Researcher: The target is the DUF397 domain-containing protein from Amycolatopsis: MWDKPGLTWVIGPWDEVTVEETGPDPAFPPVLMISGTSGLLTIRPPSTPSTWMTRVRFLHQLRDGADELAALLAKRAAE

The starting minibinder is: PPKLKKVEVKLTVSKKQKKAAVLIRQGKKTTPQQVKVKDGIAIIRFDFNLNLDFAFVAVFFPDDSSDIVKVLKKDVN

Here is the predicted structure of the unmutated complex.
Amino acid sequence: MWDKPGLTWVIGPWDEVTVEETGPDPAFPPVLMISGTSGLLTIRPPSTPSTWMTRVRFLHQLRDGADELAALLAKRAAE
Amino acid sequence: PPKLKKVEVKLTVSKKQKKAAVLIRQGKKTTPQQVKVKDGIAIIRFDFNLNLDFAFVAVFFPDDSSDIVKVLKKDVN
């Protein structure tokens, strides 16, 4: 059951995004980690390899969305 | 150089769990570990950086469940 109401992350000036390996055990795939002063967010695929191709697609959508937001912010800041 | 103090975090988890992966984030440093789970208890030991106010300890289990614990400097002593 993953009935979560949602999350809002307010980007801080020192927030970092990293990809972290946890070790060689295949049960623990790599983790995308967002680190701030007030919290930590992890985004990871399920341990089941058959799910990974759809999760790669999602990660590309996340990349594209972040690029779009960055471009909009840069345009607004230049005004 | 950072001043370090050894700390221990005990987590009560499902007795079905046999192992966990751990990411410890302190400042800009991330330390991975793998730990065994015995009798529903995961014990995570690491060196706490006393120059910082907190550390995050992210824990992952093979059934895709997880937990995140914030360890405060004030609670290390």

All structures and effects on binding here are computed rather than measured. What does Q34F+F60E do to the binder?

Modeller: It is predicted to diminish binding, so the starting design stays. On strand 5, binder F60 rests against target V31, T42 and R44. Glutamate gains a hydrogen bond to T42 and a salt bridge with R44 but loses V31. On strand 3, binder position 34 trades a hydrogen bond to the target's T22 backbone for contact with its F28. Either mutation could be responsible.

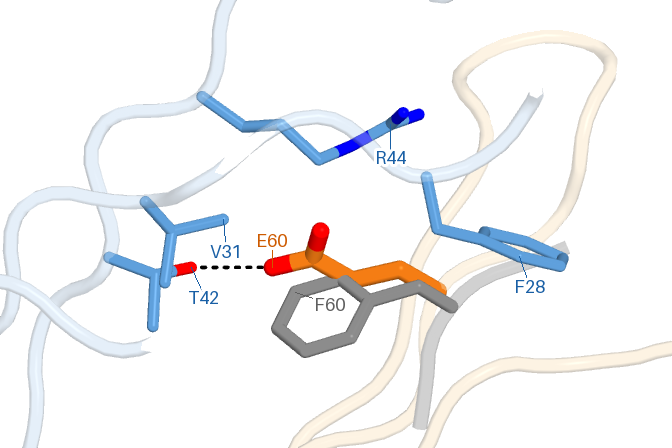
F60E beside target V31, T42 and R44, with the old side chain gray, the new one orange and target residues blue. Only one of the repeated predictions is pictured each time, with dashes for its possible hydrogen bonds; the text counts only contacts that most of the models share.

Researcher: What about P32A+Q34Y?

Modeller: The calculation favors it, making it the best design so far. Binder A32 touches target T22, as proline did. Binder Y34 lies along target T22, G23, P24, D25 and F28 and hydrogen-bonds to the D25 backbone. A broad ring with a polar tip plausibly suits this loop, though alanine may contribute too.

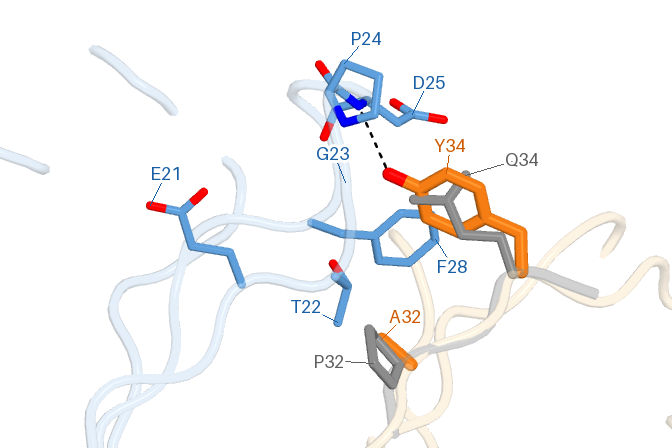
P32A+Q34Y with target T22, G23, P24, D25 and F28.

Researcher: And adding A20T+F56L to that?

Modeller: This pair is predicted to destabilize the complex and is dropped. Binder position 20 only grazes target F28 either way. Leucine on strand 5 keeps phenylalanine's contacts with target G39 and L40, perhaps filling the space less well. Elsewhere, binder R25 loses its links to target E20 and S35.

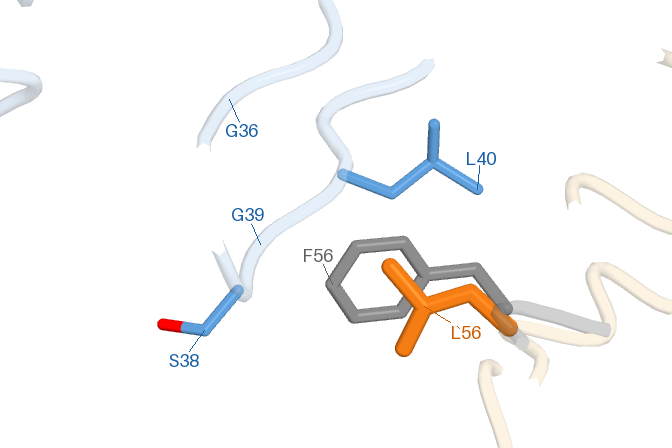
F56L near target G39 and L40.

Researcher: How does F56W fare?

Modeller: It is predicted to boost binding and is carried forward. Tryptophan retains target G39 and L40, reaches S38 and hydrogen-bonds to the G36 backbone. Its larger ring and NH donor seem well matched to this glycine-rich loop. Binder K70 also gains a hydrogen bond to the target's T37 backbone.

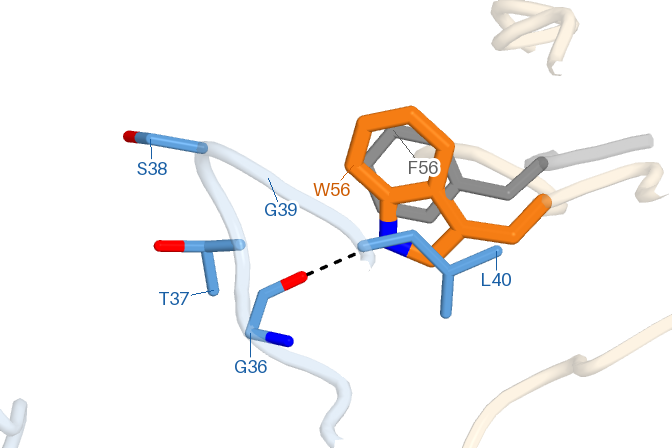
F56W alongside target G36 through L40.

Researcher: What happens with L23T+W56Y?

Modeller: Predicted binding is greatly diminished, so both are discarded. On strand 2, binder L23 touches target E20, T22, V31 and M33, whereas the smaller, more polar threonine reaches only M33. Tyrosine hydrogen-bonds to the target backbone at G36 and G39 but loses S38. Reduced packing at either position could explain the result.

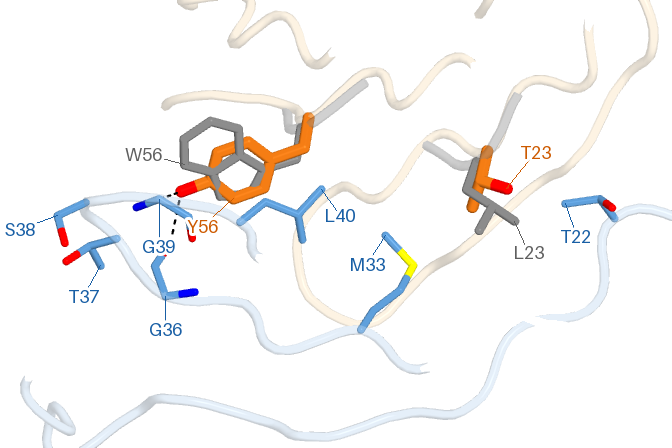
L23T+W56Y with target T22, M33 and G36 through L40.

Researcher: And K28E+K70E?

Modeller: The calculation strongly disfavors it, and the lysines stay. Binder K28, in a loop, forms a salt bridge with target E16, so glutamate there puts like charges together. On strand 6, binder E70 loses lysine's bond to target T37. Binder Y34 and W56 also lose their hydrogen bonds, suggesting a wider disturbance.

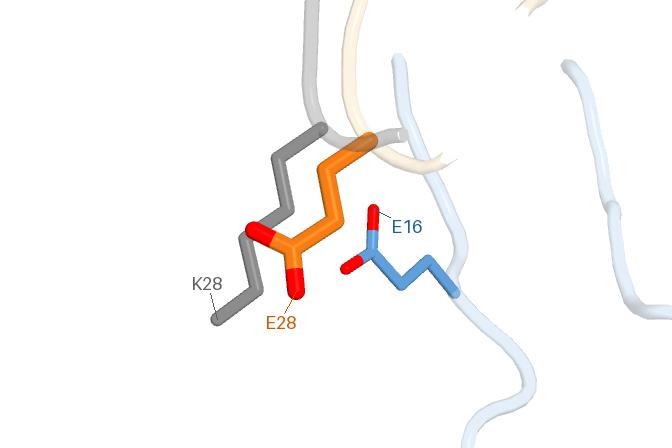
K28E next to target E16.

Researcher: What does D64E do?

Modeller: It leaves predicted binding about the same and is not adopted. On strand 6, glutamate keeps aspartate's contact with target P46 and its bonds involving backbone atoms at R44 and S47, but loses the R44 salt bridge and another bond to S47. New contacts, from binder F60 to target F28 and from the binder's F61 backbone to target R44, may compensate.

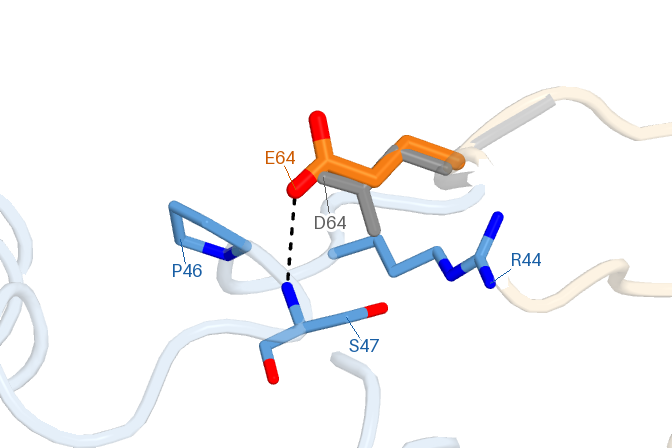
D64E with target R44, P46 and S47.

Researcher: How about K19W+D64H?

Modeller: It is predicted to diminish binding and is set aside. On strand 2, tryptophan touches target D25 and F28 but cannot reproduce lysine's salt bridge with D25. Histidine makes the same contacts as the tolerated glutamate at binder position 64. That casts suspicion on the lost positive charge, without isolating it.

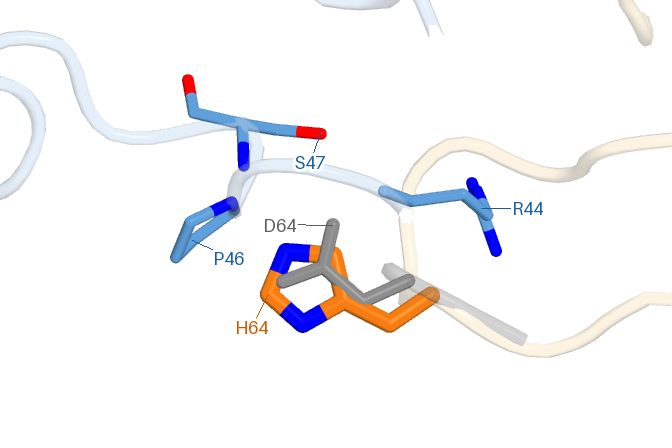
D64H beside target R44, P46 and S47.

Researcher: What comes of A32S+Y34E?

Modeller: The complex is predicted to be destabilized, so neither is kept. Serine still touches target T22. Glutamate, however, gives up tyrosine's contacts along the target loop and brings a negative charge near its D25, which probably adds repulsion to lost packing.

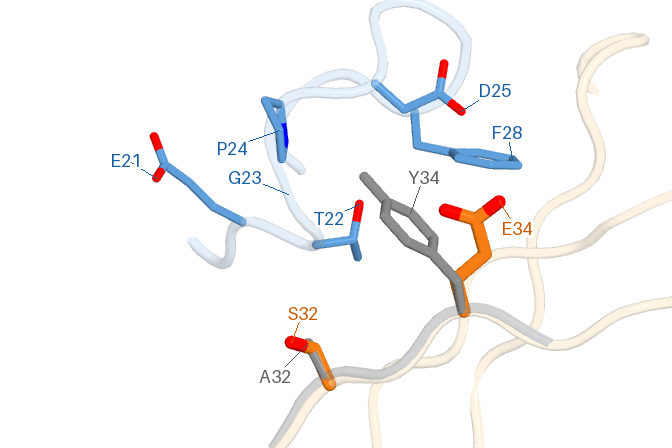
A32S+Y34E with target T22 through D25 and F28.

Researcher: And F60V?

Modeller: It is strongly disfavored by the calculation, so phenylalanine remains. Valine touches target F28 and R44 but no longer reaches V31 or T42. The earlier glutamate also lost V31, suggesting that this position needs a large hydrophobic side chain to cover the target's strands.

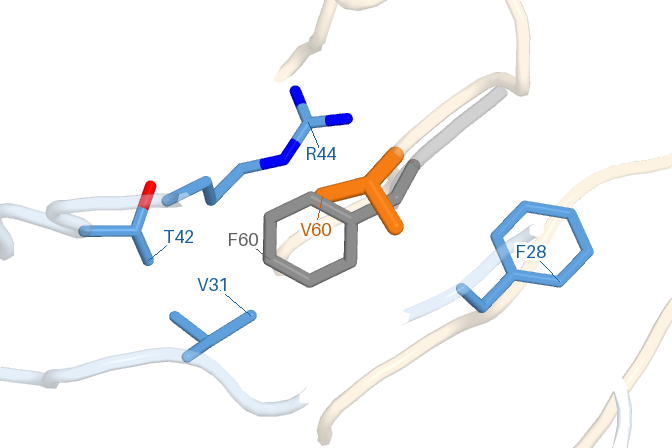
F60V among target F28, V31, T42 and R44.

Researcher: What is the effect of L23E+K28Y?

Modeller: It is predicted to destabilize the complex greatly and is dropped. Binder E23 hydrogen-bonds to target T22 but places an acid beside target E20, where leucine offered a nonpolar surface. Binder Y28 loses the salt bridge and merely brushes target W14 and E16. Both mutations plausibly worsen the charge match.

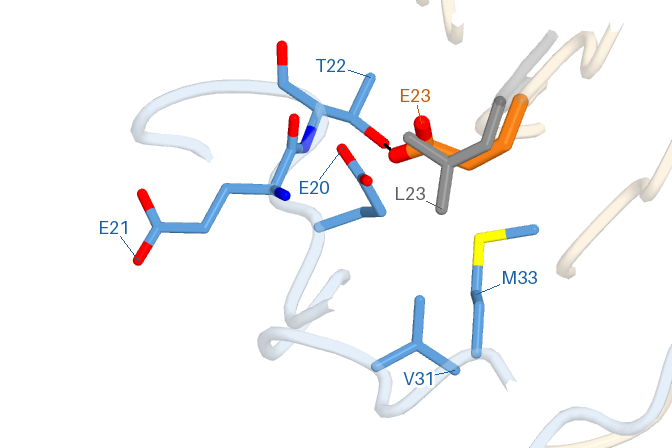
L23E near target E20, T22, V31 and M33.

Researcher: How does R25M+F61M compare?

Modeller: The calculation disfavors it, leaving the F56W design in place. On strand 2, binder R25 forms salt bridges with target E16 and E20 and leans on M33. Methionine touches target M33 and S35 but cannot pair with the acids. Binder position 61 has little contact either way, so arginine's loss is the likelier cause.

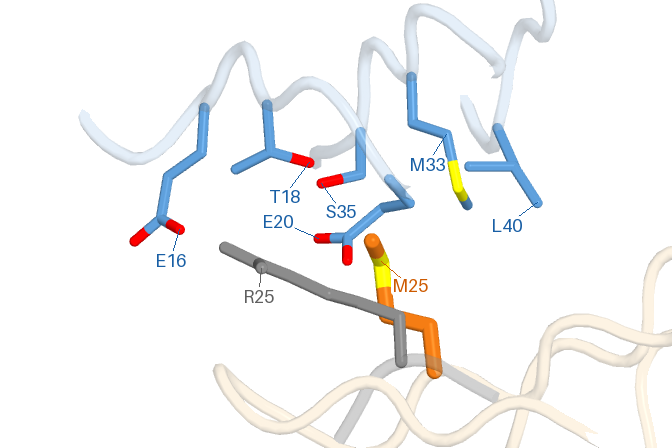
R25M with target E16, E20, M33 and S35.

Researcher: What about A32F+A58R?

Modeller: Binding is predicted to diminish sharply, and both alanines stay. Binder F32 adds target G23 to its T22 contact. On strand 5, binder R58 meets target L40 and hydrogen-bonds to T42, both of which alanine hardly reached. Yet binder A21 loses target T22, and binder L23 loses target V31 and M33. The added bulk may hold the surfaces apart.

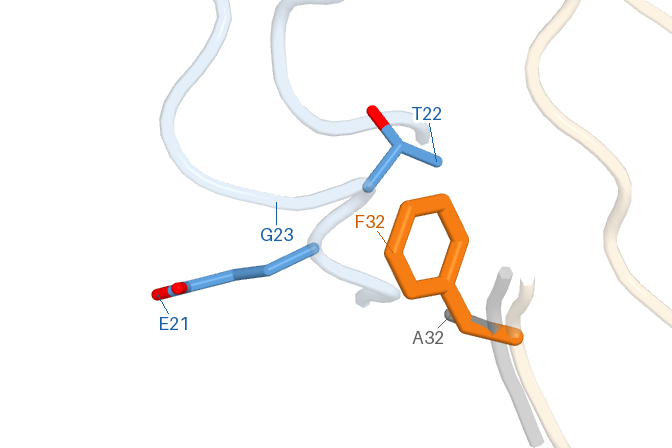
A32F beside target E21, T22 and G23.

Researcher: And K19R+D64E?

Modeller: This pair is predicted to stabilize the complex and gives the best design so far. Like lysine, arginine pairs with target D25 and touches F28. Binder E64 keeps target P46 and S47 but lets go of R44, which gains a bond to the binder's F61 backbone. Since D64E alone changed little, arginine probably helps, at least in this combination. Its unchanged contacts do not explain why.

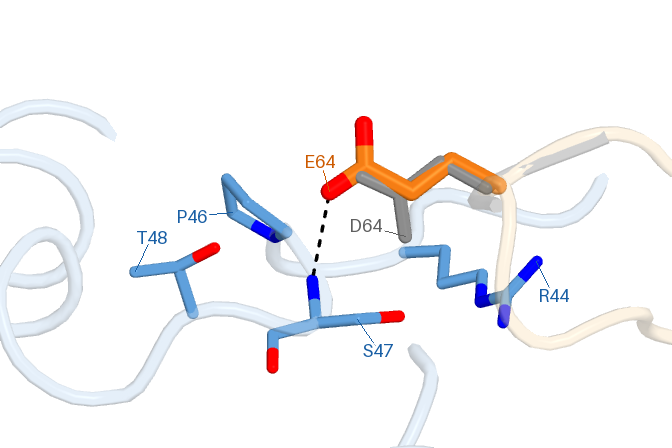
D64E with target R44, P46, S47 and T48.

Researcher: What does P62W+E64Q do from there?

Modeller: It is strongly disfavored by the calculation and is discarded. Binder P62, in a loop, sits against target F28 while its backbone bonds to target S47; tryptophan only skims that area. Glutamine keeps glutamate's contacts and regains a backbone bond to target R44. Proline's rigidity may position the loop, though the two effects are not separated.

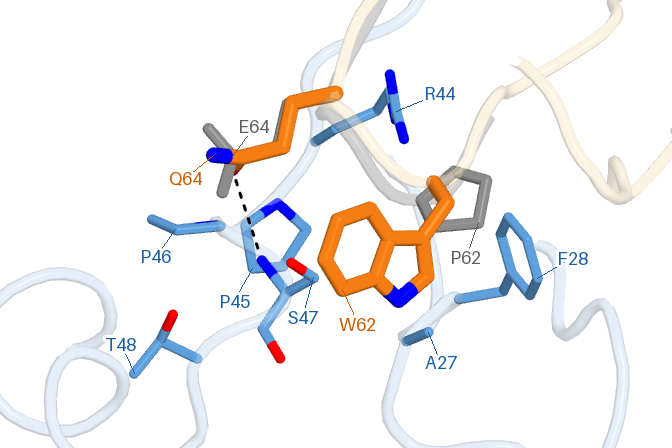
P62W+E64Q near target F28, R44, P46 and S47.

Researcher: How does A21I+L23I fare?

Modeller: A large destabilization is predicted, so neither is kept. Both strand 2 positions retain their target partners: T22 and F28 for position 21, and E20, T22 and M33 for position 23. Binder R25, K28 and A32 lose some packing. Beta-branched side chains may fit poorly here, but the contacts do not readily explain so large an effect.

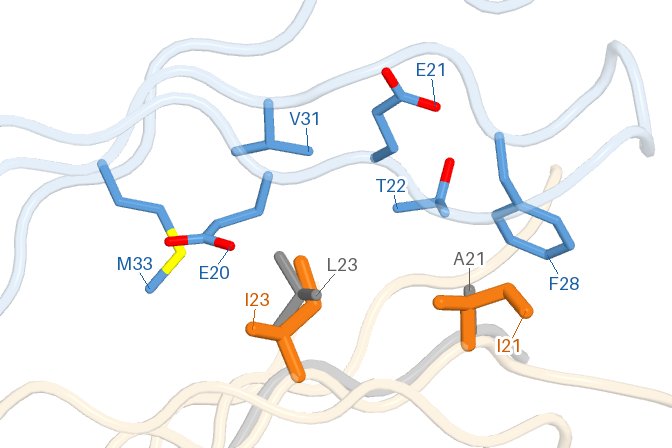
A21I+L23I with target E20, T22, F28 and M33.

Researcher: Which design is best overall?

Modeller: The one carrying K19R+P32A+Q34Y+F56W+D64E. The calculation strongly favors it over the start, and its interface is predicted with confidence.

Its sequence is: PPKLKKVEVKLTVSKKQKRAAVLIRQGKKTTAQYVKVKDGIAIIRFDFNLNLDFAWVAVFFPDESSDIVKVLKKDVN

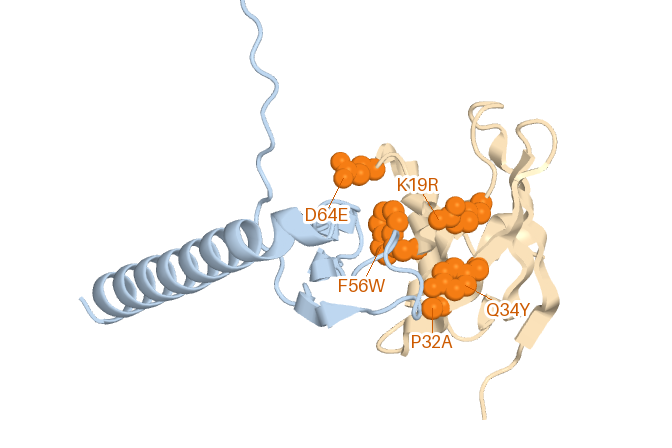
The whole final complex, with the target pale blue, the binder pale orange and side chains that differ from the start as orange spheres.

Researcher: What does this target want from a binder?

Modeller: The predictions favor aromatic side chains at three binder positions: tyrosine at 34 along the target's T22 to F28 loop, tryptophan at 56 against its G36 to L40 stretch, and phenylalanine at 60 over its V31, T42 and R44. They also favor positive charges facing the target's acids, with binder R19 at target D25, binder R25 at target E16 and E20, and binder K28 at target E16.

Around these, the favored binder keeps leucine at 23, proline at 62 and small side chains at 21, 32 and 58, while 64 accepts either aspartate or glutamate. The predictions argue against placing acids opposite the target's acids, shrinking the aromatic residues, or adding bulk that gains local contacts at the expense of neighbouring ones.